# Nanobody variants against a Bacteroidaceae WG repeat-containing protein

Target sequence: MKFFIDYNECLEHKQIIYRKDEYSFDTTPYIYEFDFEIEINTIFLTVVDSKIIQLNGFCGLSEKNLYYDVPKAKKGTLKLLHSEKYIFSAGTAKLNDKDWKTFINPQTGWACIGEPQRQGYTVEFIDNCIAVVDKNQELIALWIHPFFL

Starting nanobody: EVQLVESGGGLVQPGGSLTLSCAASGFSVSPNLMAWYRQAPGKKRELVAGINPTGSTFYMDSVKGRFTISRDNAKNSVYLQMNSLRAEDTAVYYCATKILKYVDGKFSSDYDLWGQGTLVTVSS

Structure prediction before any mutation:
Amino acid sequence: MKFFIDYNECLEHKQIIYRKDEYSFDTTPYIYEFDFEIEINTIFLTVVDSKIIQLNGFCGLSEKNLYYDVPKAKKGTLKLLHSEKYIFSAGTAKLNDKDWKTFINPQTGWACIGEPQRQGYTVEFIDNCIAVVDKNQELIALWIHPFFL
Amino acid sequence: EVQLVESGGGLVQPGGSLTLSCAASGFSVSPNLMAWYRQAPGKKRELVAGINPTGSTFYMDSVKGRFTISRDNAKNSVYLQMNSLRAEDTAVYYCATKILKYVDGKFSSDYDLWGQGTLVTVSS
């Protein structure tokens, strides 16, 4: 699954929330109508007009990491490239067959889903949410600073 | 019409096993995220396990290795196999989902659907 970044468009002005008692991410305001969703572990990225606009789902944040810095990112949008090639099951497509590792820095409140040490092209595409895309246009990490409940 | 019905709860000794079932009617379980929640008296409701449309699973830390969520699309049902039960597993267990609809080329997620719950009591 391939992605590209557009720095000429405004990011989504939304708030990502993490509910500790439900082990869940959510995005507010939430968009209820969408084209499909991309699955990463038990998290869903919502796609509307090829643009990733929100995330939700279940995620444990128990593995701590104090050593990896949050990447610098310009604001923009994260978009799907050639999504028609992917097989969808009930309005969802799995990003890949990997189990993505999750990390939390309890001092900063930043979580990472994926590979925190790999560098790539970055975009803040939702407030306090950064995607990292490699030279092959593959998503390799999500960095999230949610509002904790 | 559209509902989730849990079954399989009961009284069990510590270290015992139970299988909870969640039967769906009026919709298909296969396109939906399905989850088990539980609520003990005087405590907040908590997520126990979830299964996404492609079969990936999530478990709360205290049940990992003891509980298994599964889905049988042919029976339109979701299961929670609970092994090595402990007193702290005593709760009402709920099956839950959001209903996905497909209308005019778009998916829509209208509301959360919950079963009425099944009581699990683990007592020595």

The site combines aromatic and acidic side chains. Binder Phe58, in CDR2, rests against target Tyr23, Thr42, Phe58, Cys59 and Gly60, while binder Asn52 and Thr54 hydrogen-bond to target Glu39. CDR3 makes backbone hydrogen bonds with target Tyr32 and Phe34.

Numbering is sequential along each chain. Each variant is made from and compared with the best design so far, called the parent sequence. All structures and outcomes are computed predictions, so experiments might give different results.

## Variant 1

The p.Leu33Arg/p.Thr57Ile/p.Tyr111Pro variant is predicted to bind far better and becomes the parent sequence. In CDR1, Leu33 lay against target Phe44 and Phe58. Arginine keeps the Phe44 contact and hydrogen-bonds to target Asn56, as suits a long side chain with a polar tip. Binder position 57 still only grazes target Thr42, and position 111 makes no lasting contact. Arg33 is a plausible contributor, but its effect is not isolated.

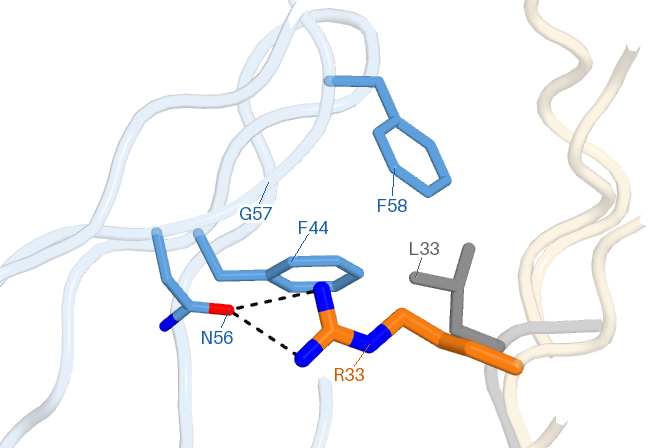
Mutation p.Leu33Arg, with the old side chain gray, the new one orange, and target Phe44, Asn56, Gly57 and Phe58 blue. Each close-up shows one of several predicted models, with close polar atoms joined by dashes; only those that persist from model to model count as bonds in the text.

## Variant 2

For p.Pro53Trp/p.Lys98Val/p.Lys106Tyr, the predicted effect is strongly unfavorable. No reliable binding geometry emerges. Binder Pro53 and Lys98 had little contact with the target, whereas Lys106 in CDR3 formed a salt bridge with target Asp35, which neutral tyrosine cannot reproduce.

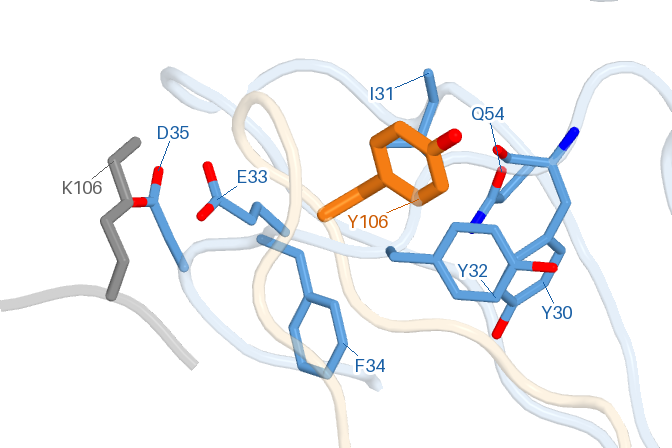
Mutation p.Lys106Tyr, overlaid on the parent pose near target Phe34 and Asp35.

## Variant 3

After p.Pro31Ile/p.Arg33Leu/p.Ser56Lys, modelled binding deteriorates sharply. The binder's placement is uncertain. Its Pro31 had no stable contact, but Leu33 cannot make arginine's hydrogen bond to target Asn56, and a long lysine replaces the small CDR2 serine that bonded to target Glu39.

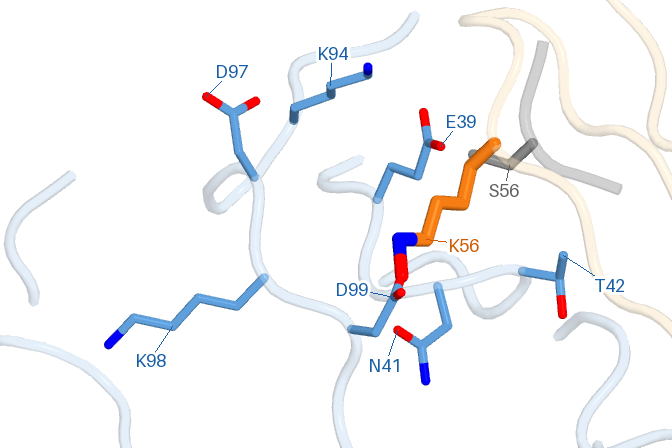
Mutation p.Ser56Lys near target Glu39, Asn41 and Lys94.

## Variant 4

The p.Phe58Gln variant is expected to be much less able to bind. It yields no dependable pose. This single mutation isolates binder Phe58 and suggests that a flexible, polar amide cannot replace the ring's broad packing against target Tyr23, Phe58 and their neighbors.

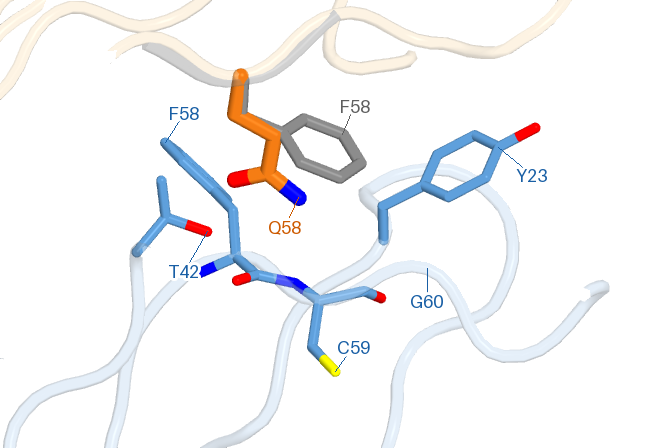
Mutation p.Phe58Gln, overlaid on the parent pose beside target Tyr23 and Phe58.

## Variant 5

The computed effect of p.Arg33Leu/p.Phe58Leu is highly unfavorable. The binder shifts, and both leucines pack only against target Phe58. Position 33 loses target Phe44 and Asn56, while position 58 loses the rest of its patch, suggesting that hydrophobicity alone is insufficient.

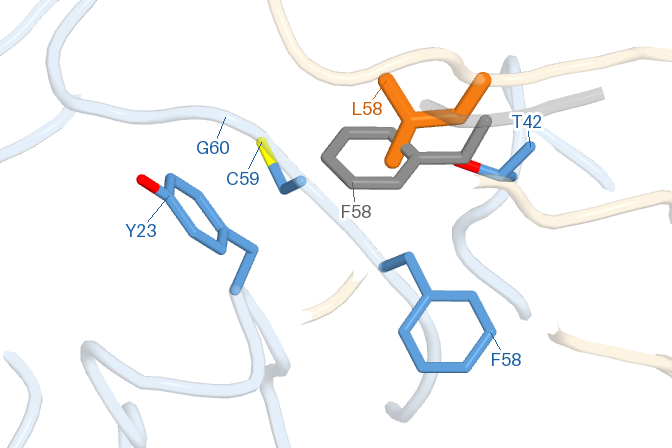
Mutation p.Phe58Leu beside target Tyr23, Thr42 and Phe58.

## Variant 6

With p.Phe107Glu/p.Ser109Thr, predicted binding falls steeply. The complex cannot be modelled with confidence. Both original CDR3 residues made backbone hydrogen bonds, and Phe107 also lay against target Phe34, Ala90 and Gly91. Glutamate removes that ring and may be repelled by nearby target Asp35.

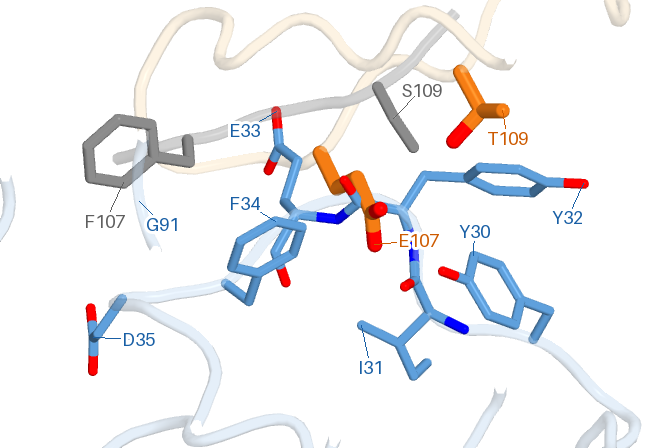
Mutations p.Phe107Glu/p.Ser109Thr, overlaid on the parent pose near target Tyr32, Phe34 and Asp35.

## Variant 7

The p.Phe58His variant is predicted to bind far less well. Its pose is unresolved. Histidine is aromatic but smaller and more polar than phenylalanine, so the patch around target Tyr23 apparently needs more than just a flat ring.

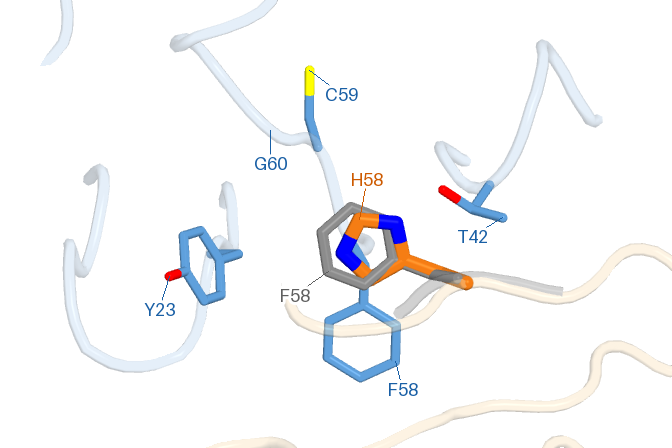
Mutation p.Phe58His beside target Tyr23, Phe58 and Cys59.

## Variant 8

For p.Phe58Leu/p.Ser109Phe, the prediction is unfavorable. Binder Leu58 retains most of the ring's partners but no longer reaches target Gly60. Binder Phe109 keeps the backbone bond to target Tyr32 and adds packing against Phe34 and Glu37. That addition may partly offset a loss at position 58, although neither mutation is tested alone.

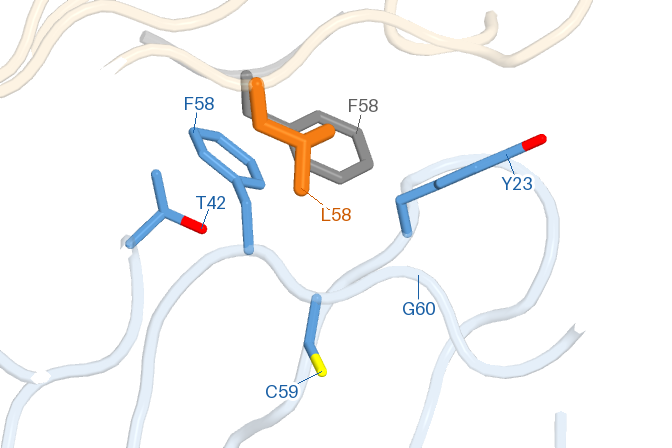
Mutation p.Phe58Leu beside target Tyr23, Phe58 and Gly60.

## Variant 9

After p.Arg33Glu/p.Phe58Leu, computed binding worsens greatly. No convincing arrangement is found. Besides losing its ring at position 58, the binder reverses the charge that sat beside target Phe44 and Asn56, possibly causing repulsion from target Glu37.

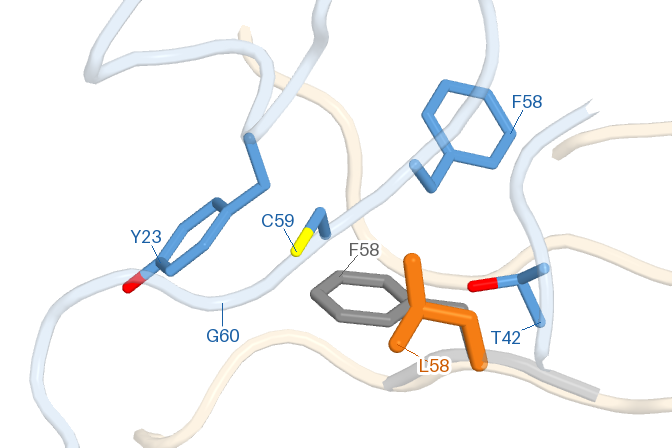
Mutation p.Phe58Leu, overlaid on the parent pose near target Tyr23 and Phe58.

## Variant 10

The p.Ser108Asp variant is expected to bind better and becomes the parent sequence. Like serine, this CDR3 aspartate only brushes target Tyr32 and Glu33. Elsewhere, binder Pro53 gains packing against target Ala90, but the contacts do not clearly explain the improvement.

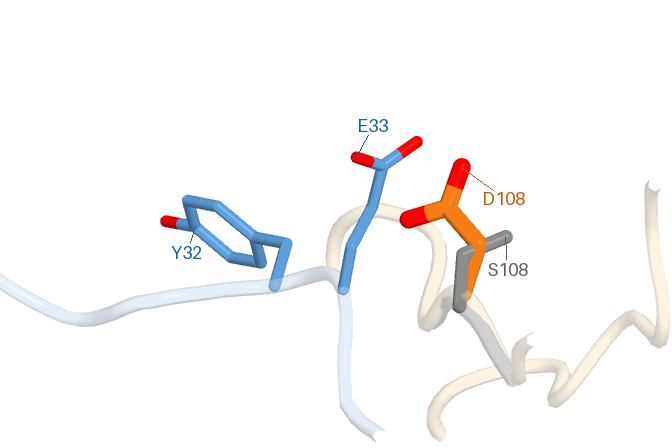
Mutation p.Ser108Asp beside target Tyr32 and Glu33.

## Variant 11

The modelled effect of p.Arg33Asn/p.Phe58Tyr is strongly unfavorable. The binding geometry is uncertain. Asparagine may be too short to reach target Phe44 and Asn56 as arginine did, while tyrosine brings a hydroxyl that the patch around target Phe58 may not accommodate.

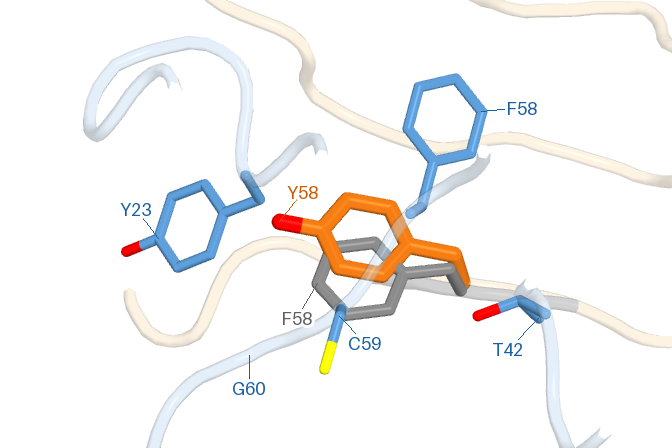
Mutation p.Phe58Tyr, overlaid on the parent pose beside target Tyr23, Thr42 and Phe58.

## Variant 12

With p.Lys106Thr/p.Ser109Ile, predicted binding deteriorates severely. No trustworthy pose results. Threonine cannot preserve the salt bridge to target Asp35. Isoleucine could in principle keep the backbone bond to target Tyr32, although its branching close to the backbone might disturb the loop.

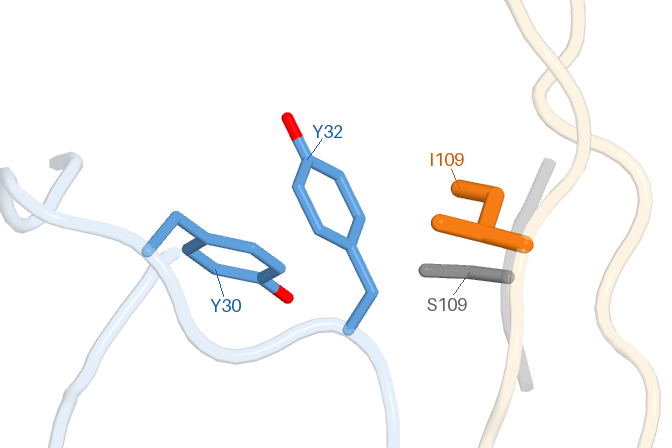
Mutation p.Ser109Ile, overlaid on the parent pose near target Tyr30 and Tyr32.

## Variant 13

The p.Phe58Arg/p.Ile99Thr variant is computed to be far less able to bind. It cannot be placed reliably. Binder Ile99, in CDR3, had no persistent target contact, so the likelier cause is a charge replacing the ring that lay against target Tyr23 and Phe58.

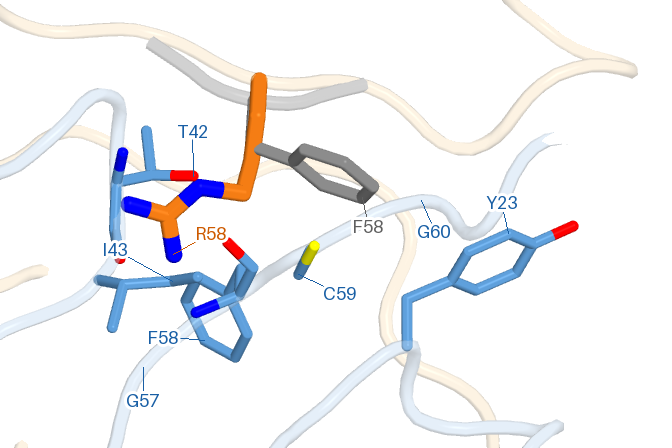
Mutation p.Phe58Arg, overlaid on the parent pose near target Tyr23, Thr42 and Phe58.

## Variant 14

For p.Arg33His/p.Lys106His, the prediction is very unfavorable. The pose is poorly defined. Two long, positive side chains become shorter and mostly neutral, probably sacrificing the hydrogen bond to target Asn56 and the salt bridge to target Asp35.

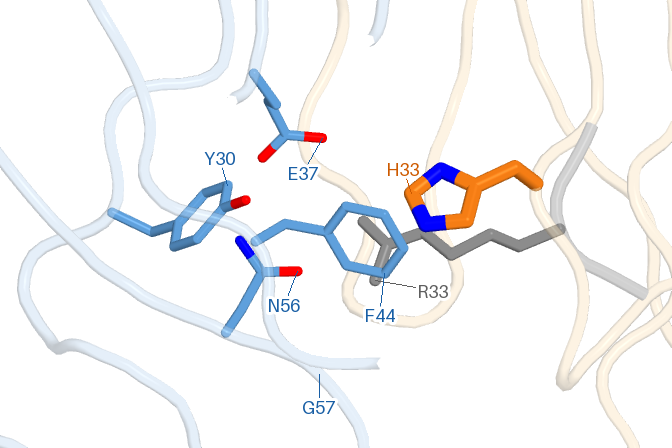
Mutation p.Arg33His near target Glu37, Phe44 and Asn56.

## Variant 15

After p.Pro31Met/p.Pro53His, modelled binding drops sharply. No clear binding mode remains. In the parent sequence, Pro31 in CDR1 grazes target Ala90, while Pro53 in CDR2 rests against it and makes a backbone hydrogen bond to target Ser89. Replacing both rigid prolines may loosen these loops.

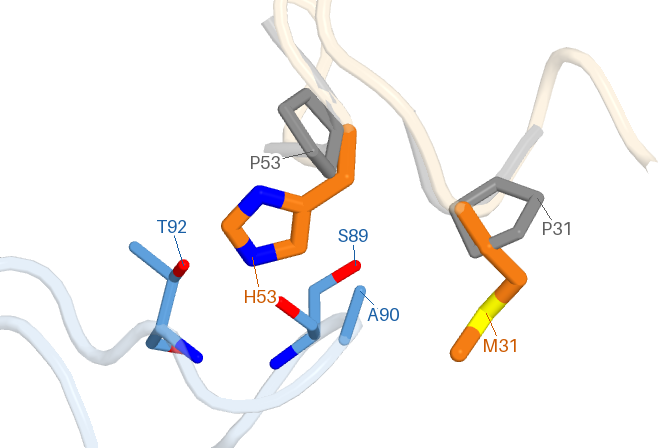
Mutations p.Pro31Met/p.Pro53His, overlaid on the parent pose near target Ser89, Ala90 and Thr92.

## Variant 16

The p.Thr54Ile/p.Phe107Met variant is expected to bind much more poorly. Its placement is unreliable. Binder Thr54 hydrogen-bonded to target Glu39 and packed against Glu39, Thr92 and Lys94. Isoleucine lacks its hydroxyl, and methionine lacks the ring that met target Phe34, Ala90 and Gly91. Either loss could matter.

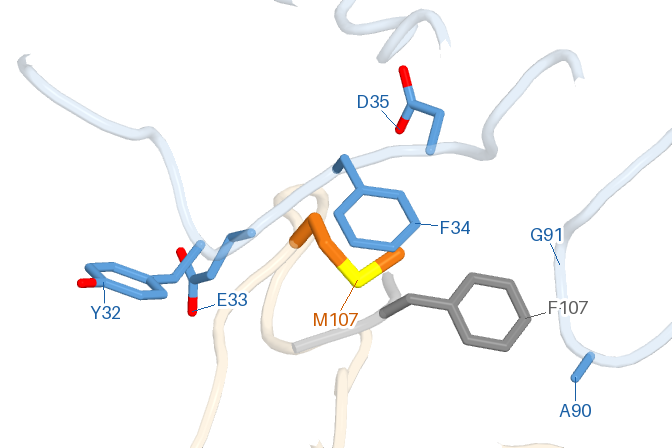
Mutation p.Phe107Met, overlaid on the parent pose near target Phe34, Ala90 and Gly91.

## Variant 17

With p.Asn52Met/p.Ser109Tyr, predicted binding improves, and both mutations are retained. In CDR2, Met52 gives up asparagine's hydrogen bond to target Glu39 but extends the packing from Phe44 to Glu39, Thr42 and Phe58. In CDR3, Tyr109 loses the backbone bond to target Tyr32, lies against Phe34 and Glu37, and hydrogen-bonds to Glu37. Both larger side chains plausibly fill the interface better, though their contributions cannot be separated.

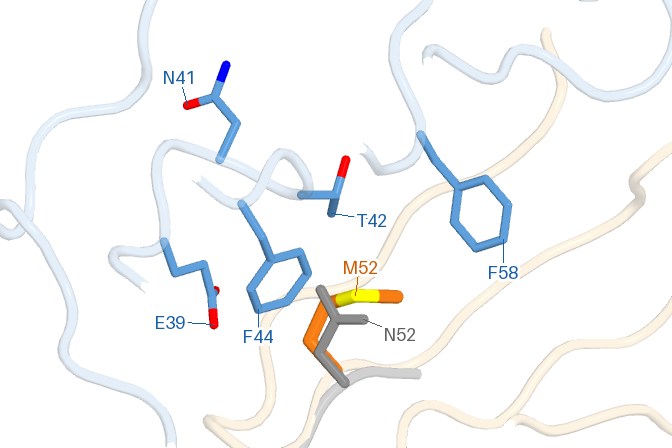
Mutation p.Asn52Met among target Glu39, Thr42, Phe44 and Phe58.

## The resulting design

Variant 17 is the best overall and is predicted to bind far better than the starting nanobody, with a confidently modelled interface. It carries p.Leu33Arg/p.Asn52Met/p.Thr57Ile/p.Ser108Asp/p.Ser109Tyr/p.Tyr111Pro.

Final sequence: EVQLVESGGGLVQPGGSLTLSCAASGFSVSPNRMAWYRQAPGKKRELVAGIMPTGSIFYMDSVKGRFTISRDNAKNSVYLQMNSLRAEDTAVYYCATKILKYVDGKFDYDPDLWGQGTLVTVSS

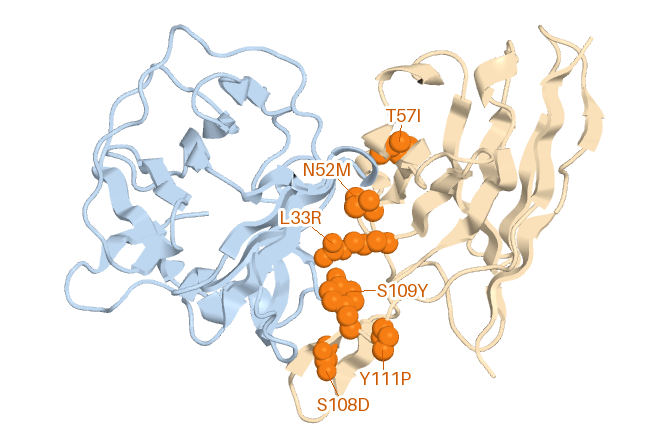
The final complex, with the target pale blue, the binder pale orange, and side chains that differ from the start as orange spheres.

## What the target wants from a binder

The predictions favor phenylalanine at binder position 58, against target Tyr23 and Phe58. Every variant replacing it fares worse, including the single mutations to glutamine and histidine. Aspartate at binder position 108 is also favored on its own, for unclear reasons.

The other preferences are inferred from combined mutations. Long, positive side chains suit binder positions 33 and 106, which in the final model form salt bridges with target Glu37 and Asp35, respectively. Small hydroxyl-bearing residues at 54 and 56 suit target Glu39. Methionine at 52 fits beside target Phe44 and Phe58, while phenylalanine at 107 and tyrosine at 109 cover target Phe34.

The predictions argue against smaller or more polar residues at binder position 58, removing the charges at 33 and 106, losing the ring at 107, and replacing the prolines at 31 and 53 together.